# Shaping a nanobody against a Listeria heavy metal-associated domain

The surface this binder is modelled to cover runs across helices, loops and a little strand on a heavy metal-associated domain-containing protein from Listeria monocytogenes. The binder is a 121-residue nanobody, with variable loops called CDR1, CDR2 and CDR3. Every structure and binding outcome here is a computational prediction, not a measurement.

Target sequence: MAEKTVYRVDGLSCTNCAGKFEKNVKQLPGVTSATVNFGASRISVEGQTTIEELEEAGAFENLIIRDDQEND

Starting nanobody: EVQLVESGGGLVQAGGSLRLSCAASGRTSSILAMGWFRQAPGKERTFVARIDSTYGPTYYADSVKGRFTISRDNAKNTVYLQMNSLKPEDTAIYYCAAAARVSRYEKKNYWGQGTQVTVSS

Predicted structure:
Amino acid sequence: MAEKTVYRVDGLSCTNCAGKFEKNVKQLPGVTSATVNFGASRISVEGQTTIEELEEAGAFENLIIRDDQEND
Amino acid sequence: EVQLVESGGGLVQAGGSLRLSCAASGRTSSILAMGWFRQAPGKERTFVARIDSTYGPTYYADSVKGRFTISRDNAKNTVYLQMNSLKPEDTAIYYCAAAARVSRYEKKNYWGQGTQVTVSS
């Protein structure tokens, strides 16, 4: 079964940027699906990935990826 | 710090091919992705292609899909852009770029000096 994990995405500045990030994440090995929620600054990912992989997918957009459970 | 040196630009006839190279040096282990951007006279710099450092997905602008191929030689810390079926519209200065982690919460983009590609009809 694919696992669903939600990550916080700092630095999303526009819907086109969010769409590019979403497209890039969908191409990562182990990712079966991805959806960016621009208004919540979150990405929901099905499959297996890491914060490092997600940060590579958003590297040129200068995105910072954090665990959704992270406070402060 | 990361330094990038491009090579391989030049003048070519429409329909021809060129291969650009970008050699990275310095703190190359901090690089998250490398890619190519281009700037035509009087225009903004636009995305061409990129390749992620660890997991290897490649990404292309729609205008170059099927004609350009980005690849990487990790042993040489070098990224290549193979450009086939060149058109006059591809004429631009091509810049190599690297996105690198500077600290836990900071990333920085590094740019090469640019290499001119001119496609004549």
């Amino acid at each position: 079964m694919a696992e669903k994990t939600v990550y916080r995405v700092d630095g999303l500045s526009c819907t086109n940027c969010a769409g590019k990030f979403e497209k890039n994440v969908k191409q990562l090995p182990g990712v079966t699906s991805a959806t960016v929620n621009f208004g919540a600054s979150r990405i929901s990912v099905e499959g297996q990935t890491t914060i490092e992989e997600l940060e590579e997918a958003g590297a040129f957009e200068n995105l910072i990826i954090r665990d959704d459970q992270e406070n402060d | 710090e990361v330094q990038l040196v491009e090579s391989g630009g030049g003048l070519v006839q429409a329909g021809g091919s060129l291969r650009l190279s970008c050699a990275a040096s310095g703190r190359t282990s901090s690089i998250l992705a490398m890619g190519w951007f281009r700037q035509a006279p009087g225009k903004e710099r636009t995305f061409v292609a990129r390749i992620d450092s660890t997991y290897g997905p490649t990404y292309y602008a729609d205008s170059v899909k099927g004609r350009f191929t980005i690849s990487r030689d990790n042993a040489k810390n070098t990224v290549y852009l193979q450009m086939n079926s060149l058109k006059p519209e591809d004429t631009a200065i091509y810049y190599c770029a690297a996105a690198a982690r500077v600290s836990r919460y900071e990333k920085k983009n590094y740019w090469g000096q640019g290499t001119q590609v001119t496609v004549s009809s």

Numbering is sequential along each chain and follows no antibody scheme. Each candidate makes replacements in the current lead, initially the starting nanobody, which the prediction cannot place confidently on the target.

## 1. Y55F

If we introduce Y55F, should we expect the binder to improve? No, expect no meaningful change. Removing this CDR2 hydroxyl leaves the binder's placement uncertain, so there are no contacts to interpret. The lead stays.

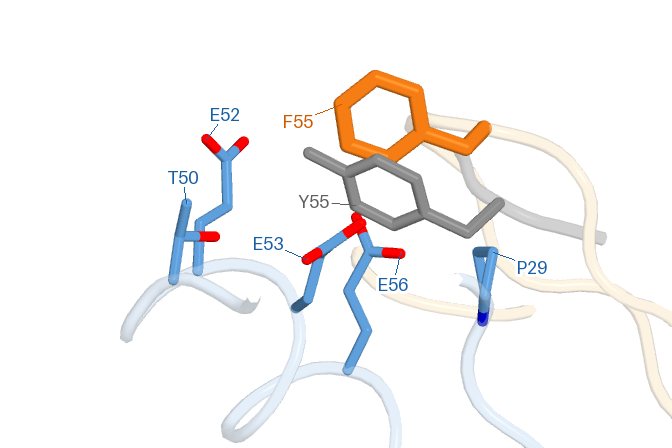
Y55F near target P29, E53 and E56, with the old side chain gray, the new one orange and target residues blue. Here and below, any dashes link polar atoms that lie close in one sampled model; a bond that most other predictions lack is treated as absent in the text.

## 2. K107L

May I ask whether K107L reduces the binder's hold on the target? No, the predicted hold becomes firmer. A confident pose appears, with this CDR3 leucine resting against target A59, N62 and I64. A branched, nonpolar side chain probably suits this patch better than a long, charged lysine. This candidate becomes the current lead.

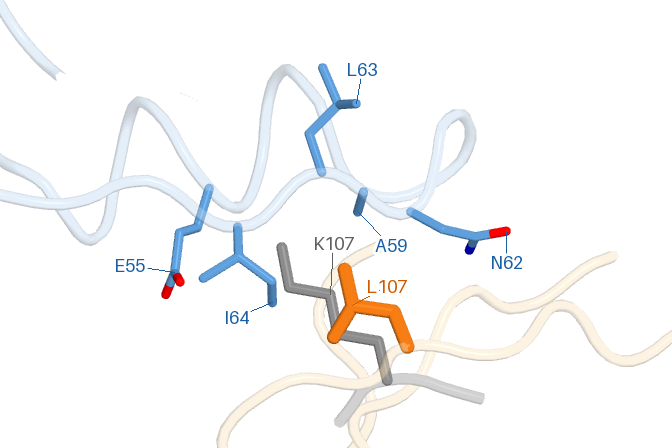
K107L beside target A59, N62 and I64.

## 3. L107M and N109T

If the current lead acquires L107M and N109T, which way does predicted binding move? Downward, most likely. In CDR3, methionine keeps target N62 and I64 but loses A59. Threonine still touches target F60 and hydrogen-bonds to N62, but lacks asparagine's bond to the F60 backbone. Either loss could matter, and neither replacement is kept.

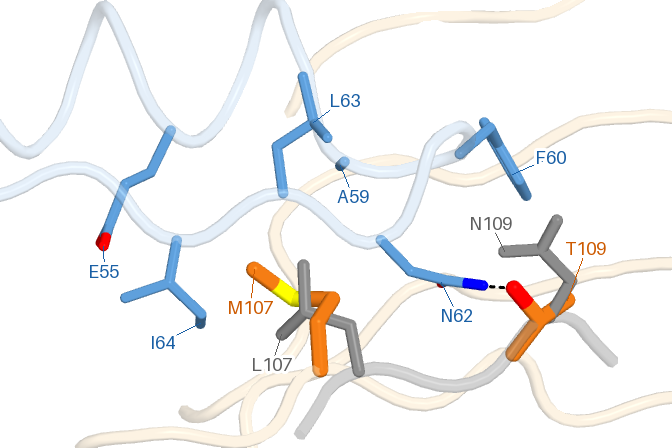
L107M and N109T near target A59, F60, N62 and I64.

## 4. A99V

Should we expect A99V to improve the binder? No, expect a decline. Like alanine, this CDR3 valine touches target A59 and F60, but binder L107 loses target A59 and binder N109 loses its bond to the F60 backbone. The extra bulk may displace these neighbors, outweighing new contacts from binder R50 and Y59. Alanine stays.

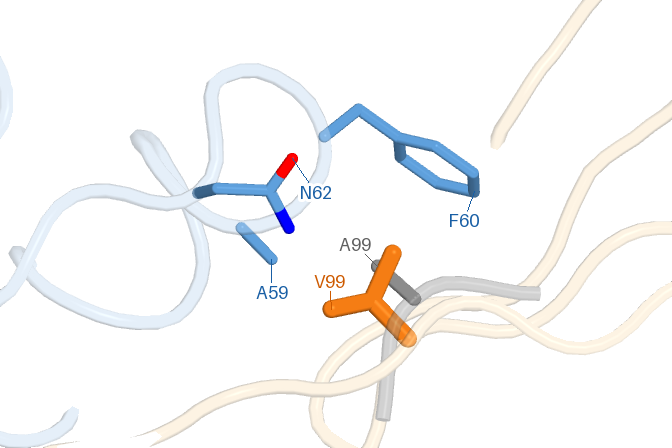
A99V beside target A59, F60 and N62.

## 5. L32H and A33I

Do L32H and A33I together loosen the hold? Yes, the predicted hold is greatly reduced. In the lead's CDR1, L32 meets target A59 and A33 meets target F60; the candidate has no reliable placement. Added polarity at 32 or bulk at 33 could spoil this nonpolar fit, but the effects cannot be separated. Both are dropped.

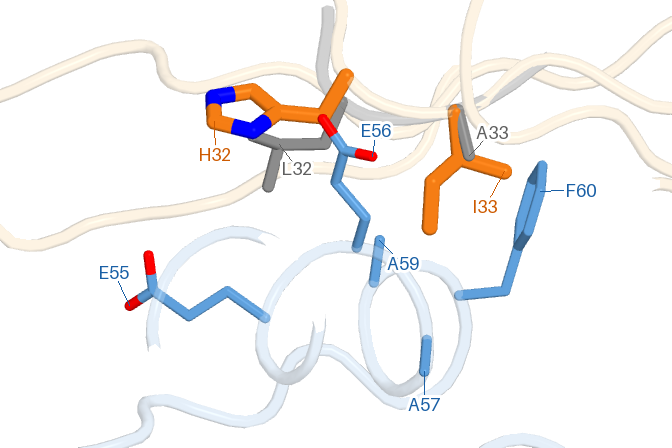
L32H and A33I, laid onto the earlier design's pose, near target A59 and F60.

## 6. P57G and Y59W

Suppose the lead takes P57G and Y59W: where does predicted binding go? Probably nowhere. In CDR2, glycine gives up proline's contact with target P29, while tryptophan keeps tyrosine's contacts with target N24 and Q27 and adds L28. The loss and gain may cancel. The lead is unchanged.

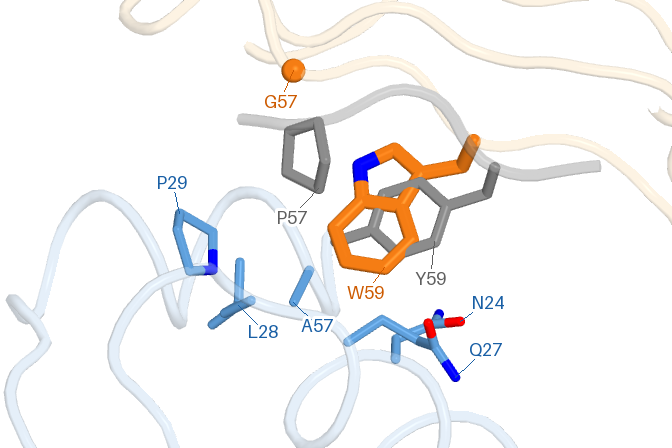
P57G and Y59W near target N24, Q27, L28 and P29.

## 7. D52Q

If we introduce D52Q, should the binder improve? No, expect about the same result. The CDR2 aspartate sits close to another negative charge, target E56. Glutamine keeps the contact without the repulsion, so neutralizing the position appears insufficient by itself. D52 remains.

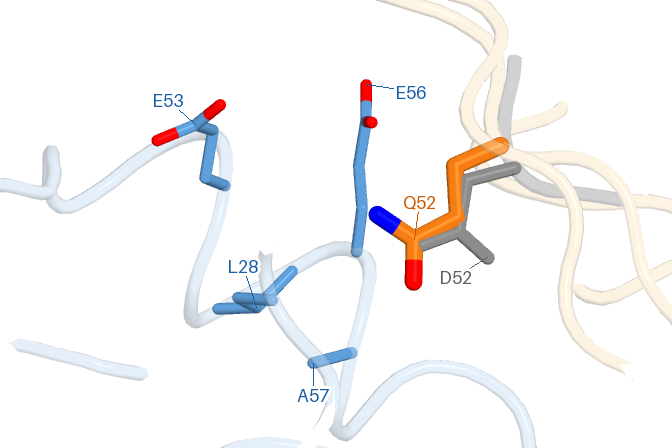
D52Q beside target E53, E56 and A57.

## 8. G56L

Might G56L reduce the hold? No, the predicted hold is essentially unaffected. This CDR2 glycine has no stable contact, whereas leucine reaches target Q27, L28, E56 and A57, with a backbone hydrogen bond to E56. However, binder R50 loses target A57 and binder L107 loses target I64, which may offset the gains. Glycine stays.

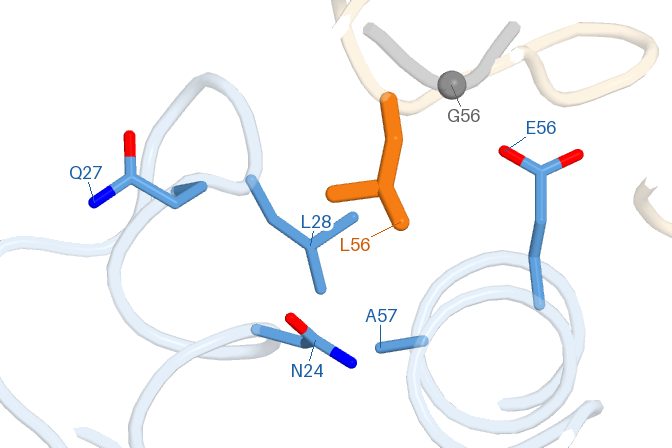
G56L among target Q27, L28, E56 and A57.

## 9. A99I and Y105H

With A99I and Y105H in the lead, which direction does predicted binding take? Steeply downward. In the lead's CDR3, A99 meets target A59 and F60, and Y105 lies against target R66; the candidate cannot be placed confidently. Crowding at 99 would fit the valine result, though histidine may also contribute. Neither is kept.

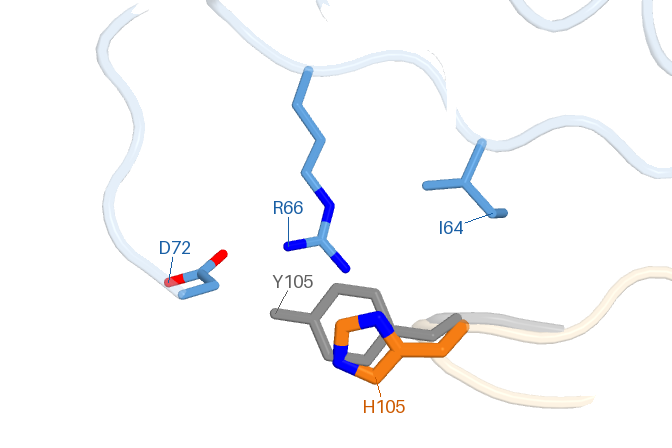
Y105H, laid onto the earlier design's pose, near target I64, R66 and D72.

## 10. Y55R

Should we expect a better binder from Y55R? Yes, improvement is expected. Tyrosine only grazes target E53 and E56, while arginine lies against P29 and E53 and forms a salt bridge, a pairing of opposite charges, with E53. Binder T54 also gains contact with target E53, and binder L32 with target E55. Closer fit and complementary charge may both help. This becomes the current lead.

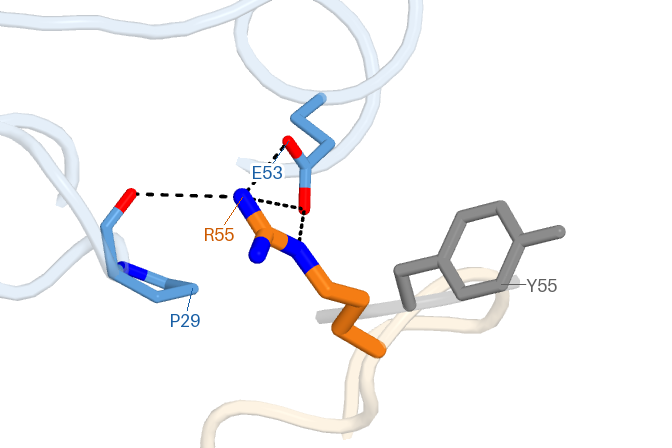
Y55R beside target P29 and E53.

## 11. T54W

Does T54W weaken the hold? Yes, the predicted hold is reduced. This CDR2 threonine hydrogen-bonds to target E52 and E56 and touches E53. Tryptophan retains only contact with E52 and the backbone bond to E56, and binder R55 loses target P29. A small hydroxyl-bearing side chain seems better suited to these glutamates, and T54 stays.

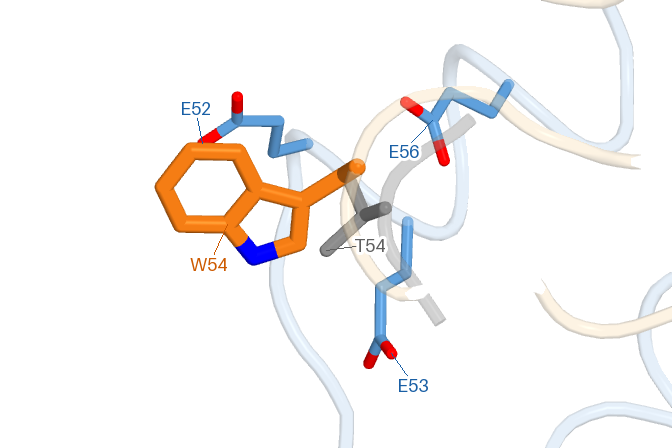
T54W near target E52, E53 and E56.

## 12. R50E and K108S

If the lead acquires R50E and K108S, how does predicted binding move? Sharply downward. In the lead, CDR2's R50 bonds to the backbone of target E56 and A57 and touches A57 and F60, while CDR3's K108 merely brushes target N62. The candidate has no dependable pose. Glutamate facing an acidic surface is a plausible cause, but is not tested alone. Both are dropped.

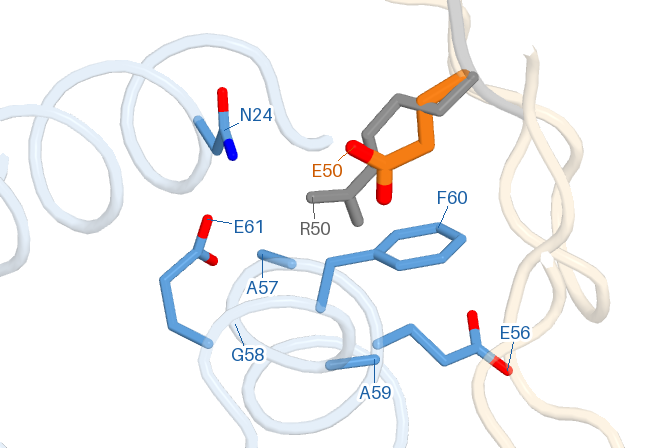
R50E, laid onto the earlier design's pose, near target E56, A57, F60 and E61.

## 13. D52R

If we introduce D52R, should we expect improvement? No, expect a large decline. Arginine exchanges the repulsion for salt bridges with target E53 and E56, yet binder L32 loses target E56 and binder R50 loses its bonds to the target backbone. A long side chain may disturb its neighbors here, though the contacts do not fully explain so large a fall. The lead stands.

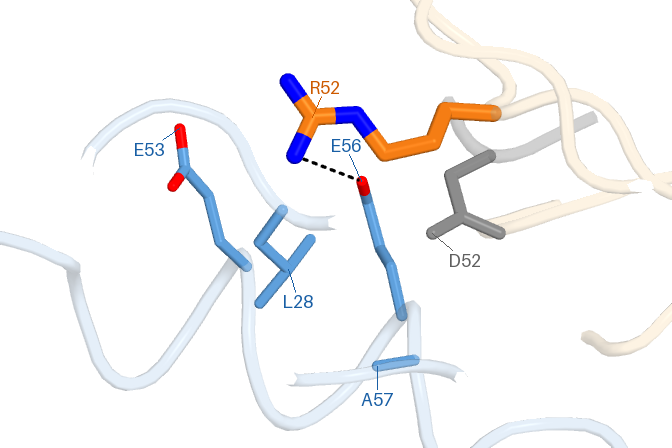
D52R beside target E53, E56 and A57.

## 14. T54D and Y59R

May I ask whether T54D and Y59R reduce the hold? Yes, the predicted hold falls greatly. The lead's T54 bonds to target E52 and E56, and its Y59 lies against target N24 and Q27, bonding to the N24 backbone. The candidate's placement is uncertain. Aspartate among glutamates and arginine near target K20 and K23 could each be repelled. Neither is kept.

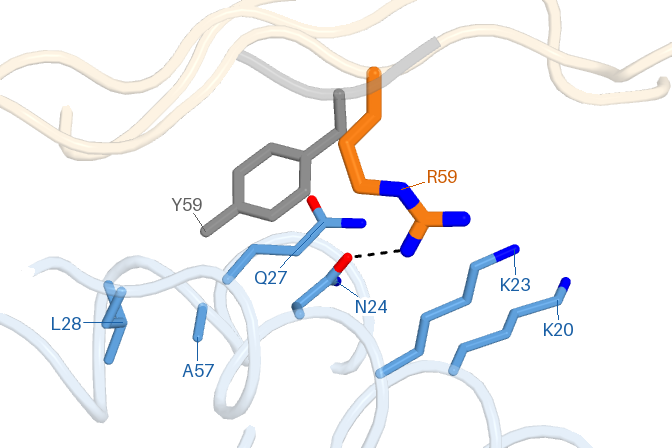
Y59R near target K20, K23, N24 and Q27.

## 15. L107M

Suppose the lead takes L107M alone: which way does predicted binding go? Downward, most likely. Methionine keeps target N62 and I64 and reaches E55, but again misses A59. This replacement is thus unfavorable even without N109T, suggesting that leucine's shape matters as well as its nonpolar character. Leucine stays.

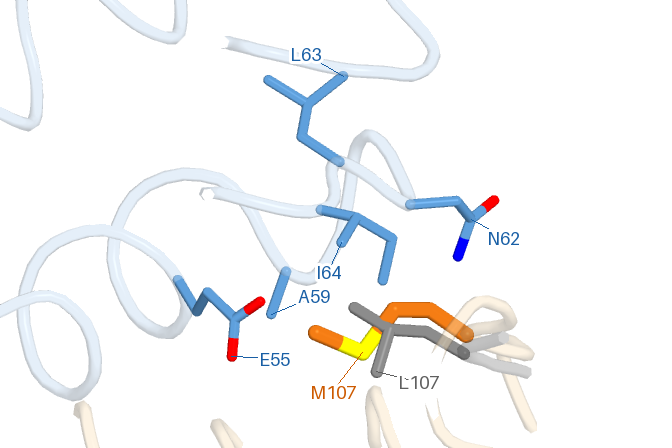
L107M near target E55, A59, N62 and I64.

## 16. D52L

Should we expect D52L to improve the binder? Yes, improvement is expected. Leucine removes the repulsion and rests against both target E56 and A57. Binder S53 gains a backbone bond to target E56, while binder R50 trades its bonds to the target backbone for a salt bridge with E61. Given the glutamine and arginine results, compact nonpolar packing seems the likeliest benefit. This becomes the current lead.

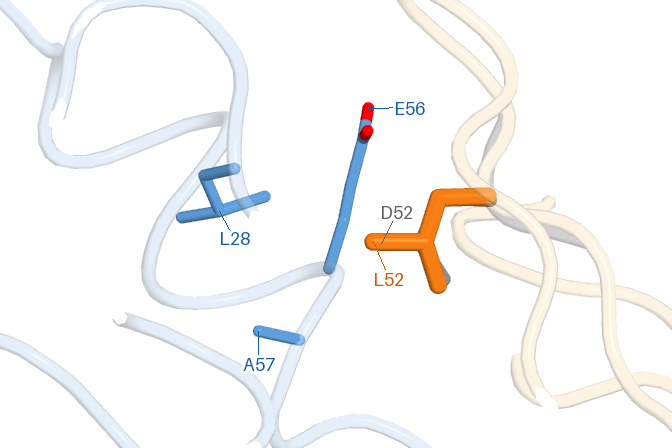
D52L beside target L28, E56 and A57.

## 17. L107R

Does L107R loosen the hold? Yes, the predicted hold is reduced. Arginine keeps target N62 and I64 and forms a salt bridge with E55, but loses A59, while binder N109 no longer rests against target F60. As with methionine, reaching E55 apparently cannot replace leucine's fit. L107 remains.

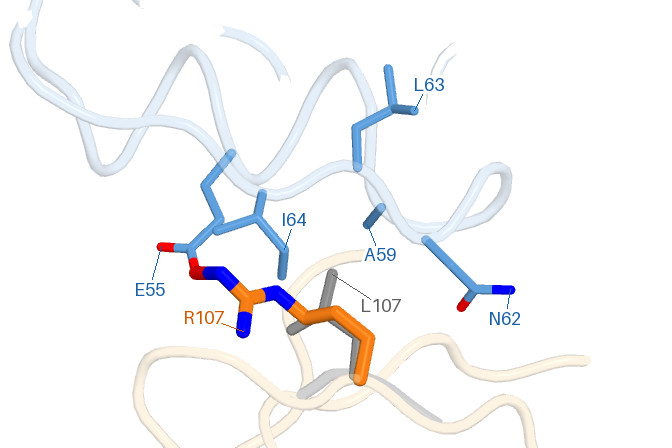
L107R near target E55, A59, N62 and I64.

## 18. R50Q and P57T

If the lead acquires R50Q and P57T, where does predicted binding go? Upward, most likely. Glutamine keeps target F60 but gives up the salt bridge with E61. Threonine only skims target Q27 and P29, where proline sat against P29, and binder S53 loses its backbone bond to target E56. These losses do not explain the gain, and neither replacement can be credited alone. Both enter the current lead.

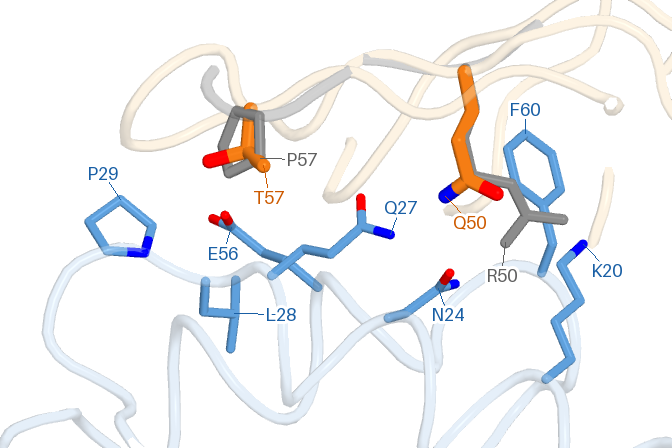
R50Q and P57T near target Q27, P29 and F60.

## 19. R55Y and A97I

If we introduce R55Y and A97I, should the binder improve? No, expect no meaningful change. Tyrosine keeps target P29 and E53 without the salt bridge, and isoleucine in CDR3 touches target F60 as alanine does. Binder F47, Q50 and S53 gain contacts while binder T54 and N109 lose some. Either the effects balance or arginine's charge matters less in this setting. The lead stays.

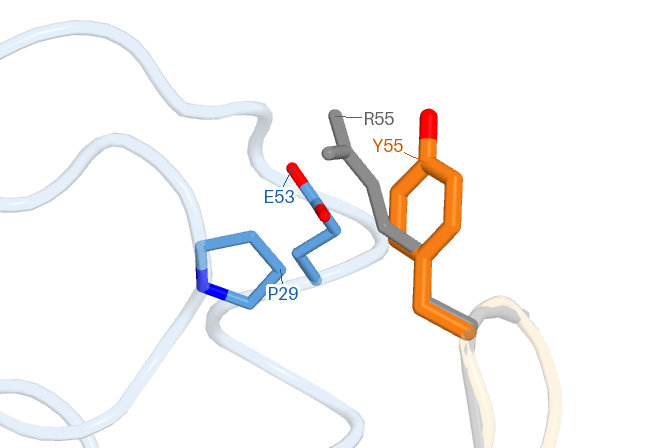
R55Y beside target P29 and E53.

## What this target wants

The best design is candidate 18, carrying R50Q, L52 in place of D52, Y55R, P57T and K107L. It has a confidently modelled interface and is predicted to bind far better than the start.

Final nanobody: EVQLVESGGGLVQAGGSLRLSCAASGRTSSILAMGWFRQAPGKERTFVAQILSTRGTTYYADSVKGRFTISRDNAKNTVYLQMNSLKPEDTAIYYCAAAARVSRYELKNYWGQGTQVTVSS

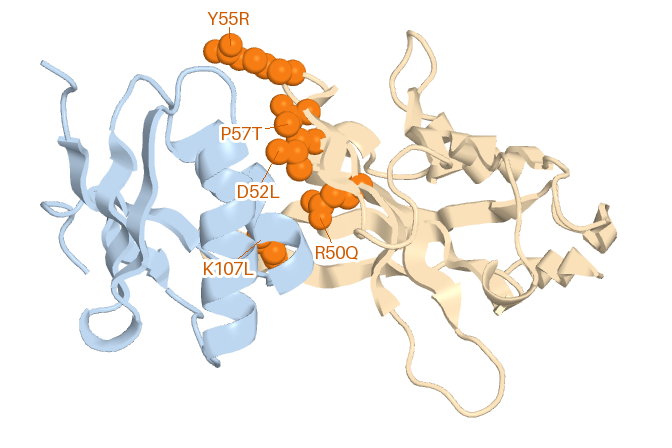
The final complex, with the target pale blue, the binder pale orange and side chains that differ from the start as orange spheres.

The predictions favor a close fit around target F60, which meets binder A33, framework F37, Q50, A97, A99 and N109. Alanine is preferred at binder 99, and asparagine at 109 supplies hydrogen bonds to the target. Leucine is favored at binder 107, against target A59, N62 and I64, and at binder 52, against target E56 and A57. Binder L32 adds packing against target E55, E56 and A59.

Around these contacts, the predictions favor a small hydrogen-bonding threonine at binder 54, facing target E52 and E56, and arginine at binder 55, though tyrosine paired with A97I does about as well. An aromatic ring at binder 59 covers target N24 and Q27. Binder R101 and R104 pair with target E55 and E70, and binder Y105 meets target R66 and E70, though none of these is tested alone.

The predictions disfavor extra bulk at binder 54 and 99, methionine or lysine at 107, and arginine at 52 or 107 despite the salt bridges it makes. Acidic residues at binder 50 or 54, and changes at 32 and 33, also look risky, on evidence from paired replacements only. On this acidic surface, positive charge appears to help only where the side chain also fits.